Biochemist: The target is a chromosomal replication initiator DnaA C-terminal domain-containing protein from a marine sediment metagenome.

Target sequence: MVSKVISNKMQNKLPKNIKNILRKVKELVGDIETNKHLKHLLVYLLIKEGYKIKDIATSLNLTRQGVFGISKKIHKNLVTDHLYRIWLNYIKINLFP

Starting nanobody: QVQLAESGGGLVQAGGSLRLSCAASGRTSGIKVMGWFRQAPGKERDFVAGIIVSSGSTYYADSVKGRFTITRDNYKNTLYLQMDSLKPEDTAVYYCKGFAFDDDSDEYYSVWGQGTLVTVSS

Here is the predicted structure of the unmutated complex.
């Protein structure tokens, strides 16, 4: 009965800026747990904004390996795909005005 | 998956106009961005114009601003490129491209059409 209680206490110590971003996402576009592509793009954008991978992983219920994998894949696609760059910029503007 | 089919290419005199169409079919609900690219002989495939499906926001290469207009008919899932004041340097094969999310694989992907030739004579 220890793991769930410890996990909840760790979530309460998350950076307040990430919690505000998650609240704003939920208000504007809905739950990221039901919208997988928004969750992936949010991971990448949080890294670009300077958040630590550990904090992103905890906030979004991902492993650190998962956060690395998402970021690496998006970075590869961003370099090679002009429409992907347009899409990321659109999401960024709506989340970080 | 999504399939794209371009049409409307042809031969036109400089100063003339053409409208290209790109019909999207298949699993089109995942499309996030659509765009037009072109490839002149001996050159790389270059971006021309793009549109965000959900918002209608548009983007243009500097070389075509004020002359080309990208639009999309959400009802028909058809992308358009209105090309006005055409120049010989606009001669190229024009490609439609879609950028979409696949719910089954949790992956973004892109798809190209087959291309349509536009020749602008002087």
């Amino acid at each position: 009965m220890v793991s769930k209680v410890i996990s909840n206490k760790m979530q309460n110590k998350l950076p307040k800026n990430i919690k505000n971003i998650l609240r704003k996402v939920k208000e504007l576009v809905g739950d990221i747990e039901t919208n997988k592509h928004l969750k992936h793009l949010l991971v990448y954008l949080l890294i670009k904004e300077g958040y630590k991978i550990k904090d992103i992983a905890t906030s979004l219920n991902l492993t650190r390996q998962g956060v690395f994998g998402i970021s690496k894949k998006i970075h590869k696609n961003l370099v090679t795909d002009h429409l992907y760059r347009i899409w990321l910029n659109y999401i960024k503007i709506n989340l970080f005005p | 998956q999504v399939q794209l089919a371009e049409s409307g290419g042809g031969l036109v005199q400089a100063g003339g106009s053409l409208r290209l169409s790109c019909a999207a079919s298949g699993r089109t609900s995942g499309i996030k961005v659509m765009g037009w690219f072109r490839q002149a002989p001996g050159k790389e495939r270059d971006f021309v114009a793009g549109i965000i499906v959900s918002s209608g926001s548009t983007y243009y290469a500097d070389s075509v601003k004020g002359r080309f207009t990208i639009t999309r008919d959400n009802y028909k899932n058809t992308l358009y490129l209105q090309m006005d004041s055409l120049k010989p340097e606009d001669t190229a094969v024009y490609y439609c491209k879609g950028f979409a999310f696949d719910d089954d694989s949790d992956e973004y992907y892109s798809v190209w059409g087959q291309g349509t030739l536009v020749t602008v004579s002087s």

Structural biologist: All the structures and outcomes here are computed predictions, untested by experiment.

Biochemist: Numbering sequentially along each chain, the first round puts p.Phe99Leu/p.Ser105Arg into the binder's CDR3. What happens?

Structural biologist: Phe99 rests against the target's Leu83, Tyr84 and Trp87, while Ser105 has no stable partner. Predicted affinity rises, so both mutations carry forward. Leu99 keeps the same neighbours, Arg105 finds no lasting contact, and binder Ser55 gains a hydrogen bond to target Tyr90. Leucine may fit this hydrophobic patch more comfortably, but neither mutation is tested alone.

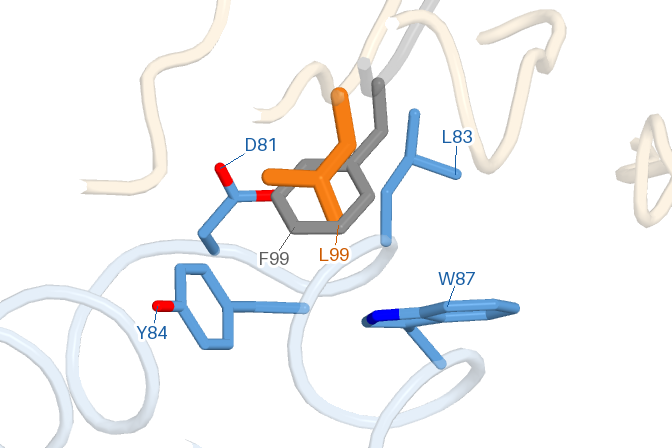
The p.Phe99Leu site, with the old side chain gray, the new one orange, and target Leu83, Tyr84 and Trp87 blue. Here and below, any dashes link polar atoms that lie close in one sampled model; the text goes by what most predictions agree on, which may be fewer bonds.

Biochemist: What about p.Asp106Pro/p.Tyr108Thr, also in CDR3?

Structural biologist: Asp106 forms a salt bridge with target Lys36. Tyr108 contacts target His37, Leu41, Tyr84 and Trp87, hydrogen bonding to Trp87 and the His37 backbone. The pair is predicted to improve binding and joins the best design so far. Pro106 lies against target Lys36 and His40 and makes a backbone hydrogen bond to His37, while Thr108 keeps only Tyr84. Binder Phe101 now reaches target Trp87, and binder Asp103 bonds backbone to backbone with target Lys36, though some contacts go, including the new Ser55 bond. A stiffer, less bulky loop may settle better against the target.

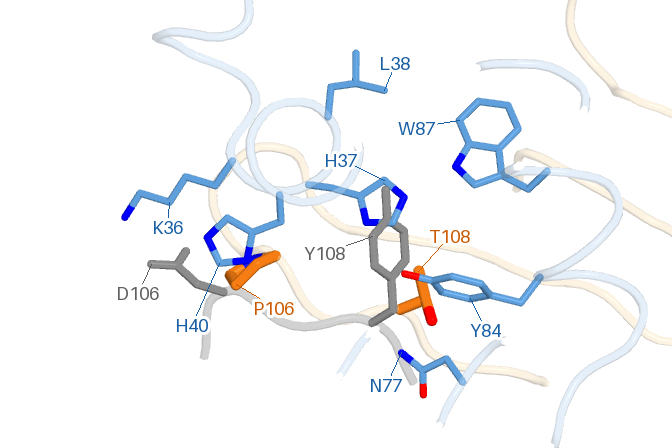
Mutations p.Asp106Pro/p.Tyr108Thr beside target Lys36, His37, His40, Tyr84 and Trp87.

Biochemist: How does p.Gly50Glu/p.Ile52Val/p.Leu99Thr/p.Arg105Pro fare?

Structural biologist: In CDR2, Gly50 grazes target Ile86, and Ile52 contacts target Ile86, Trp87 and Tyr90. Leu99 sits on target Leu83 and Tyr84, and Arg105 brushes target Lys36 and His37. Predicted affinity falls sharply, and no reliable binding arrangement emerges. Crowding at 50 or polarity at 99 could be responsible, but there are no contacts to judge from.

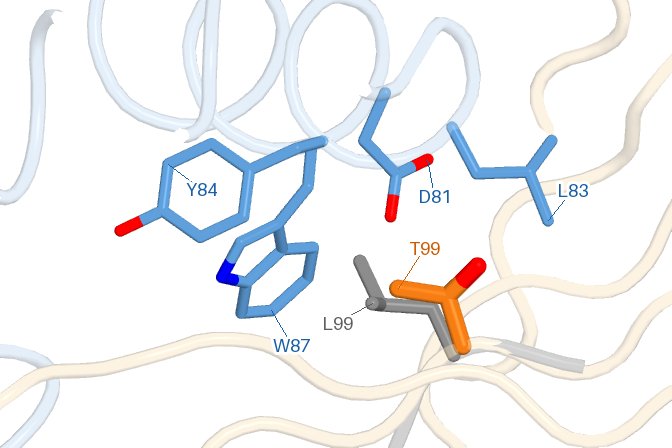
The p.Leu99Thr site near target Leu83 and Tyr84, overlaid on the earlier pose.

Biochemist: And p.Ile52Val/p.Asp103Tyr?

Structural biologist: Ile52 touches target Ile86, Trp87 and Tyr90, and Asp103 has its backbone bond to target Lys36. Predicted affinity is about the same, so neither is kept. Val52 retains only Tyr90, while Tyr103 preserves the bond and adds contact with target Asn35. The loss and gain may offset each other.

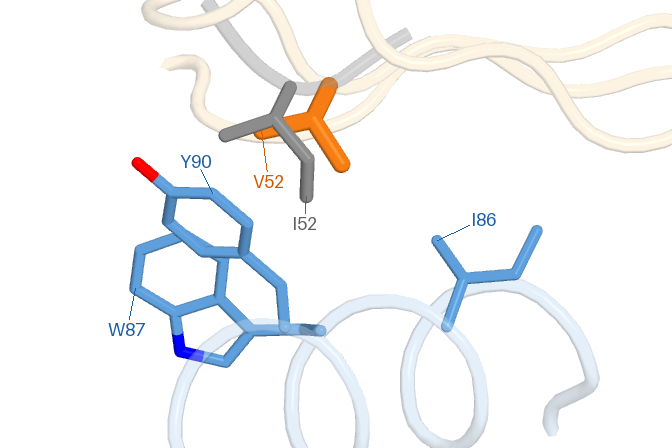
Mutation p.Ile52Val beside target Ile86, Trp87 and Tyr90.

Biochemist: What comes of p.Ile52Thr/p.Tyr59Asp/p.Leu99Val/p.Pro106Met?

Structural biologist: Ile52 and Leu99 cover the hydrophobic helix face, CDR2's Tyr59 leans on target Ile86, and Pro106 meets target Lys36, His37 and His40. The set is predicted to impair binding severely. Val99 keeps its partners and Asp59 adds a hydrogen bond to target His82, but Thr52 hardly reaches the helix, Met106 retains only Lys36, and binder Asp103 loses its backbone bond. Both loops probably sit less snugly.

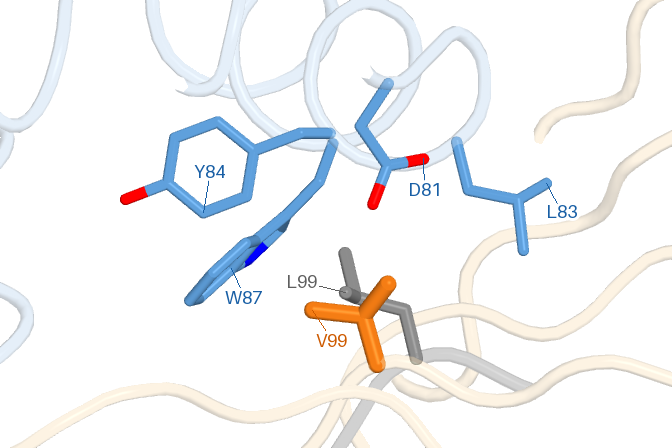
Mutation p.Leu99Val with target Leu83, Tyr84 and Trp87.

Biochemist: Next is p.Ser55Gly/p.Leu99Phe/p.Phe101Tyr/p.Pro106Ser.

Structural biologist: Ser55 touches target Tyr90, Leu99 target Leu83 and Tyr84, Phe101 target His37 and Trp87, and Pro106 the target's Lys36 region. There is a large fall in predicted affinity. Phe99 regains Trp87, and Tyr101 loses it while hydrogen bonding to target Asn35. Gly55 and Ser106 make only faint contact, and binder Asp103's backbone bond goes. Removing proline may loosen the loop, though the other mutations could contribute.

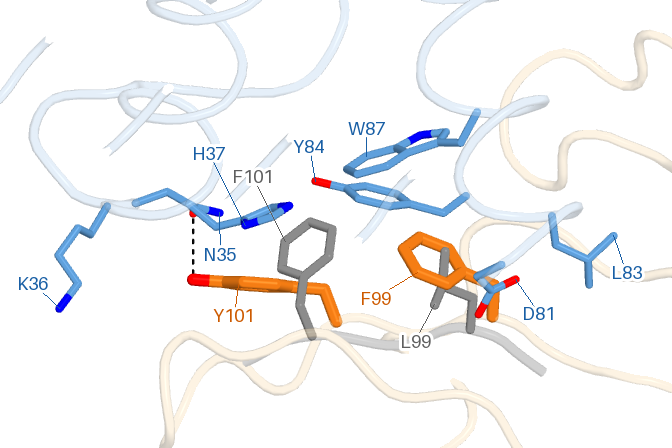
Mutations p.Leu99Phe/p.Phe101Tyr among target Asn35, His37, Leu83, Tyr84 and Trp87.

Biochemist: What does p.Gly50Gln/p.Ser55Arg/p.Tyr59Arg/p.Leu99Gly do?

Structural biologist: Gly50 and Tyr59 adjoin target Ile86, Ser55 meets target Tyr90, and Leu99 covers target Leu83 and Tyr84. Predicted affinity falls steeply, and the binder cannot be placed with confidence. Stripping away leucine while adding long polar side chains plausibly suits this hydrophobic face poorly.

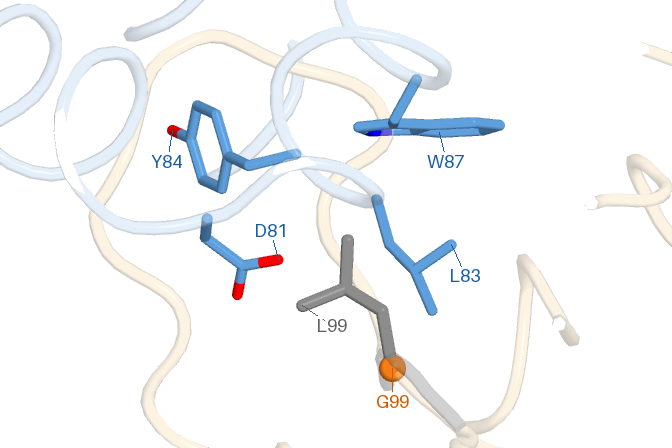
The p.Leu99Gly site by target Leu83 and Tyr84, overlaid on the earlier pose.

Biochemist: And the round with p.Tyr59Trp/p.Phe101His?

Structural biologist: Tyr59 rests on target Ile86, and Phe101 spans target His37 and Trp87. These mutations are predicted to impair binding. Trp59 and binder Ser57 gain packing against target Tyr90, while His101 keeps His37, bonds to target Asn35 and loses Trp87. As with tyrosine at 101, a polar bond may not repay the lost aromatic contact.

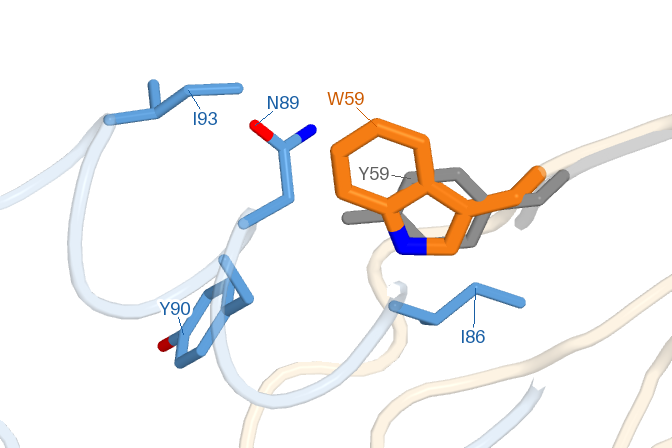
Mutation p.Tyr59Trp near target Ile86, Asn89, Tyr90 and Ile93.

Biochemist: How about p.Ser54Ile/p.Tyr59Leu in CDR2?

Structural biologist: Ser54 just reaches target Tyr90, and Tyr59 contacts target Ile86. Predicted affinity holds roughly level, and the best design so far stands. Ile54 packs against Tyr90 and Leu59 against Ile86, suggesting that 59 can manage without an aromatic ring.

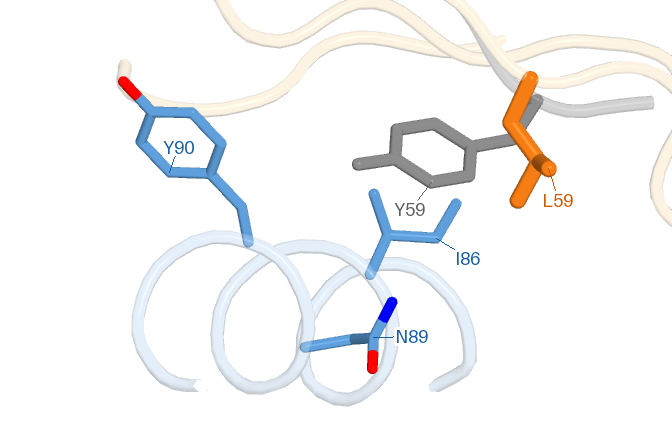
Mutation p.Tyr59Leu near target Ile86, Asn89 and Tyr90.

Biochemist: What follows from p.Gly50Gln/p.Ser57Thr?

Structural biologist: Gly50 lightly touches target Ile86, as Ser57 does target Tyr90. Predicted affinity falls a long way, leaving no trustworthy pose. Every variant replacing Gly50 behaves this way, so there may be no room for a long polar side chain there, although that change never comes alone.

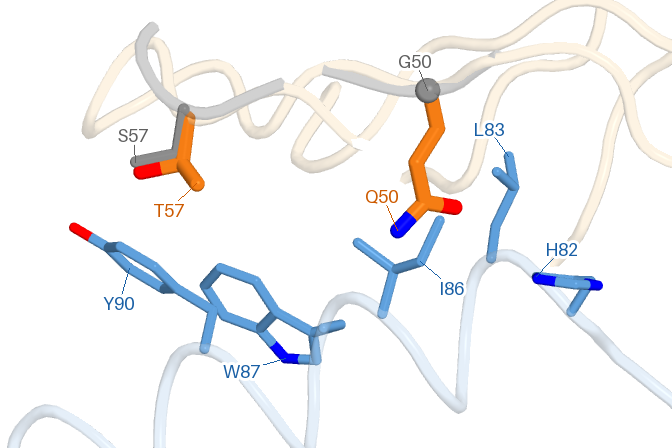
Mutations p.Gly50Gln/p.Ser57Thr by target Ile86 and Tyr90, overlaid on the earlier pose.

Biochemist: Then p.Ile52Met/p.Tyr59Asn/p.Asp103Glu/p.Thr108Ala?

Structural biologist: Ile52 and Tyr59 share target Ile86, Asp103 bonds to the target's Lys36 backbone, and Thr108 touches target Tyr84. Predicted affinity falls. Met52, Asn59 and Ala108 keep their predecessors' partners, but Glu103 loses the bond and merely skims target Thr34. That loss is a plausible cause, though it is not isolated.

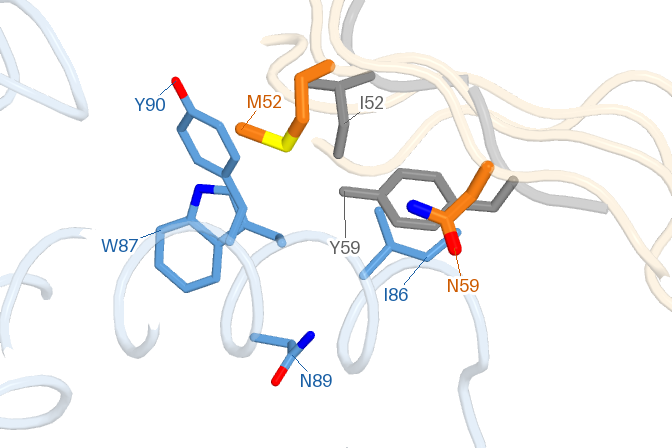
Mutations p.Ile52Met/p.Tyr59Asn beside target Ile86, Trp87 and Tyr90.

Biochemist: What happens with p.Tyr59Phe/p.Asp103Glu?

Structural biologist: Tyr59 starts on target Ile86, with Asp103 bonded to target Lys36. The pair is predicted to impair binding. Phe59 stays on Ile86, while Glu103 again gives up the backbone bond. Since tyrosine at 103 preserves it, the loop's path seems to matter more than retaining a negative charge.

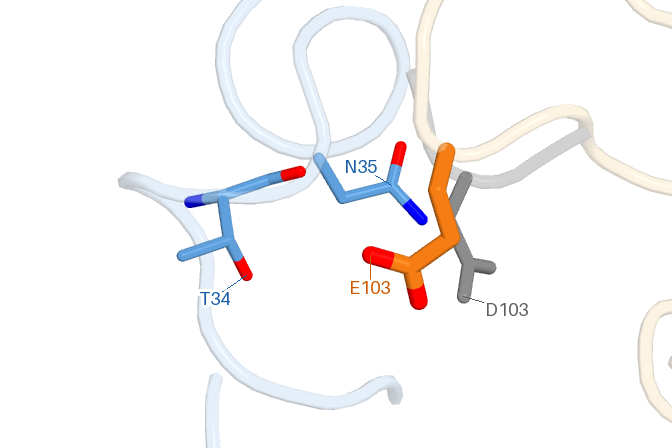
Mutation p.Asp103Glu beside target Thr34 and Asn35.

Biochemist: And p.Ser55Ile/p.Ser110His?

Structural biologist: Ser55 contacts target Tyr90, and CDR3's Ser110 hydrogen bonds to target Asp81. Predicted affinity is essentially unchanged, so neither is adopted. Ile55 and His110 preserve those interactions, which may explain the tolerance. Binder Glu107 loses its salt bridge to target Lys73, suggesting that bridge is dispensable.

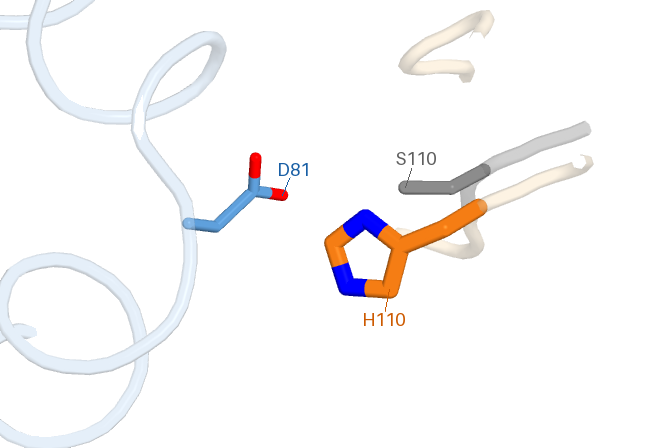
Mutation p.Ser110His next to target Asp81.

Biochemist: How does p.Ser55Ile/p.Pro106His compare?

Structural biologist: Ser55 lies against target Tyr90, and Pro106 engages target Lys36, His37 and His40. This is predicted to impair binding greatly. Ile55 keeps Tyr90. His106 touches Lys36 and bonds to the target's Thr34 backbone, but binder Phe101 leaves target Trp87 and binder Asp103 loses its backbone bond. Ile55 is tolerated in the previous round, so losing proline is the likelier cause.

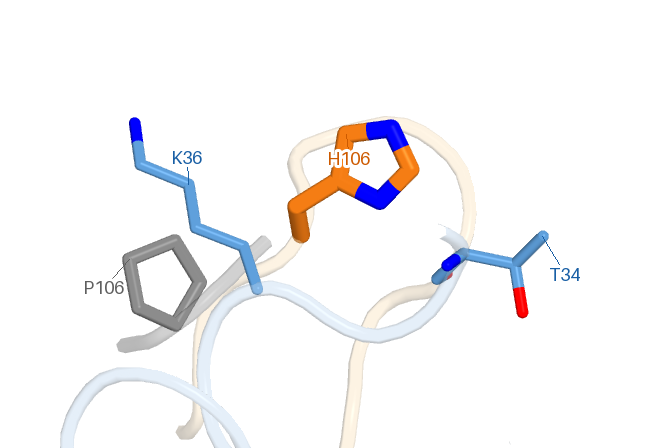
Mutation p.Pro106His near target Thr34 and Lys36, with the old binder overlaid on the new pose.

Biochemist: What of p.Ser55Lys/p.Gly98Leu/p.Arg105Ile/p.Pro106Arg?

Structural biologist: Ser55 meets target Tyr90, Gly98 grazes target Leu83, and Arg105 and Pro106 lie by target Lys36 and His37. Predicted affinity falls heavily. Lys55 and Leu98 keep similar contacts and Ile105 has no steady one, while Arg106 puts positive charge beside Lys36. The binder also loses its links from Phe101, Asp103 and Ser110 to target Trp87, Lys36 and Asp81, respectively. Repulsion may compound the loss of proline.

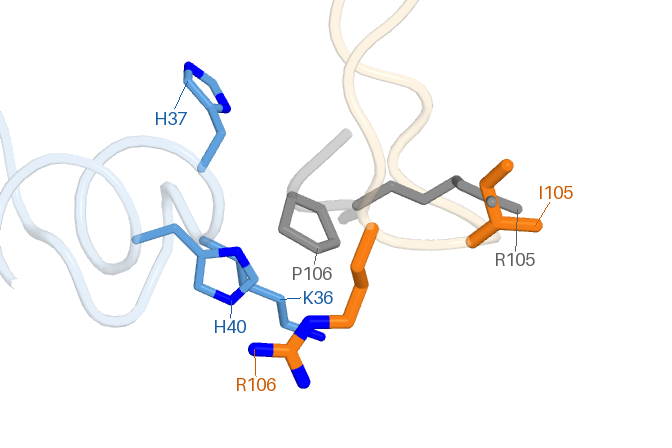
Mutations p.Arg105Ile/p.Pro106Arg with target Lys36, His37 and His40.

Biochemist: Next comes p.Ser55Thr/p.Tyr59Gly/p.Asp104Asn/p.Arg105Gln.

Structural biologist: Ser55 touches target Tyr90, Tyr59 covers target Ile86, and Asp104 and Arg105 skim target Lys36. The combination is predicted to impair binding substantially. Thr55 and Gln105 keep comparable contacts, but Gly59 and Asn104 have no stable partner, and binder Ser110 loses its bond to target Asp81. Uncovering Ile86 may account for part of the drop.

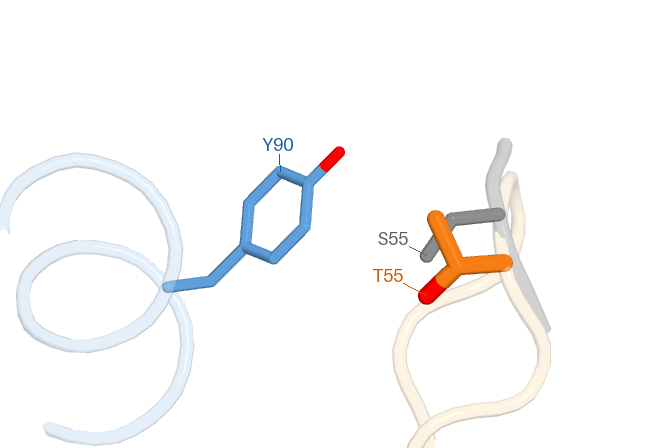
Mutation p.Ser55Thr next to target Tyr90.

Biochemist: What about p.Gly30Arg/p.Ile52Val/p.Ser54Ile/p.Asp103Tyr?

Structural biologist: Gly30, in CDR1, has no regular partner. Ile52 contacts target Ile86, Trp87 and Tyr90, Ser54 brushes that tyrosine, and Asp103 bonds to target Lys36. Predicted affinity rises, making this the best design so far. Val52 retains Trp87 and Tyr90, and Ile54 settles against Tyr90. Tyr103 rests on target Asn35 and pairs its backbone with those of target Lys36 and His37, though binder Pro106 leaves Lys36. Arg30 makes no steady contact. The extended pairing may help, but the mutations at 52, 54 and 103 all appear in neutral rounds, so the contacts do not fully explain the gain.

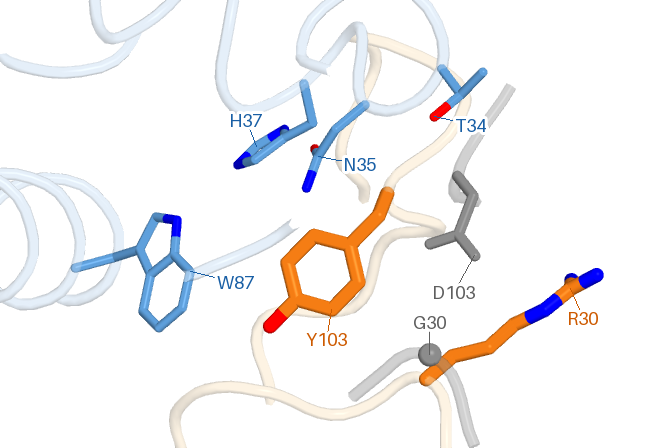
Mutations p.Gly30Arg/p.Asp103Tyr with target Thr34, Asn35, His37 and Trp87.

Biochemist: And p.Gly35Ile/p.Phe101Met/p.Tyr103Gln/p.Arg105Gln on that design?

Structural biologist: CDR1's Gly35 just touches target Leu83, Phe101 spans target His37 and Trp87, and Tyr103 runs along target Asn35 to His37, with Arg105 brushing the same stretch. Predicted affinity falls sharply, with no dependable pose to inspect. Added bulk at binder position 35 or the loss of aromatic rings could be responsible.

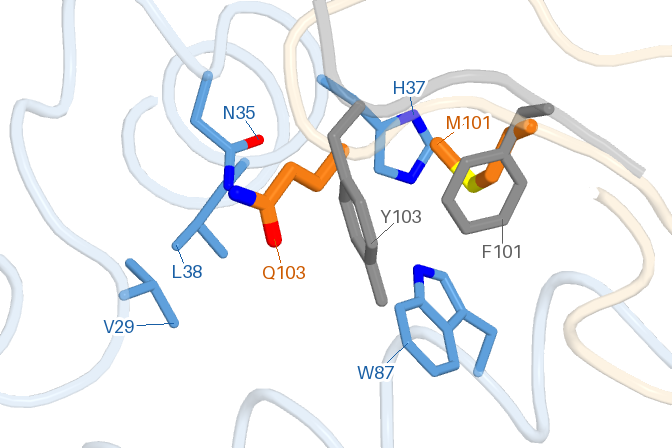
Mutations p.Phe101Met/p.Tyr103Gln near target Asn35, His37 and Trp87, overlaid on the earlier pose.

Biochemist: Which design is best overall?

Structural biologist: It carries p.Gly30Arg/p.Ile52Val/p.Ser54Ile/p.Phe99Leu/p.Asp103Tyr/p.Ser105Arg/p.Asp106Pro/p.Tyr108Thr. Its predicted affinity is far above the starting nanobody's, and its interface is confidently modelled.

Final sequence: QVQLAESGGGLVQAGGSLRLSCAASGRTSRIKVMGWFRQAPGKERDFVAGIVVISGSTYYADSVKGRFTITRDNYKNTLYLQMDSLKPEDTAVYYCKGLAFDYDRPETYSVWGQGTLVTVSS

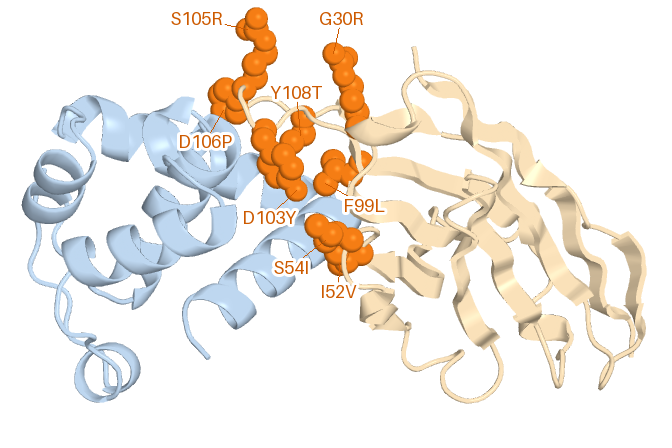
The final complex, with the target pale blue, the binder pale orange, and side chains that differ from the start as orange spheres.

Biochemist: So what does this target want from a binder?

Structural biologist: The predictions favor hydrophobic cover over the target helix bearing His82, Leu83, Tyr84, Ile86, Trp87 and Tyr90. The binder supplies Val33, framework Phe37 and Phe47, aliphatic side chains at 52, 54 and 99, a compact Thr108, and a sizeable residue such as tyrosine or leucine at 59. Target Asp81 takes a salt bridge from binder Lys97 and a hydrogen bond from serine or histidine at 110.

They also favor a CDR3 that follows the target's Asn35 to His40 stretch, with proline at 106, a residue at 103 that preserves backbone pairing, such as tyrosine, and phenylalanine at 101 bridging target His37 and Trp87. Because the mutations come in groups, the cautions are inferences: avoid replacing Pro106, enlarging binder Gly35 or Gly50, putting glutamate at 103, making 101 more polar, or leaving 59 or 99 small or polar.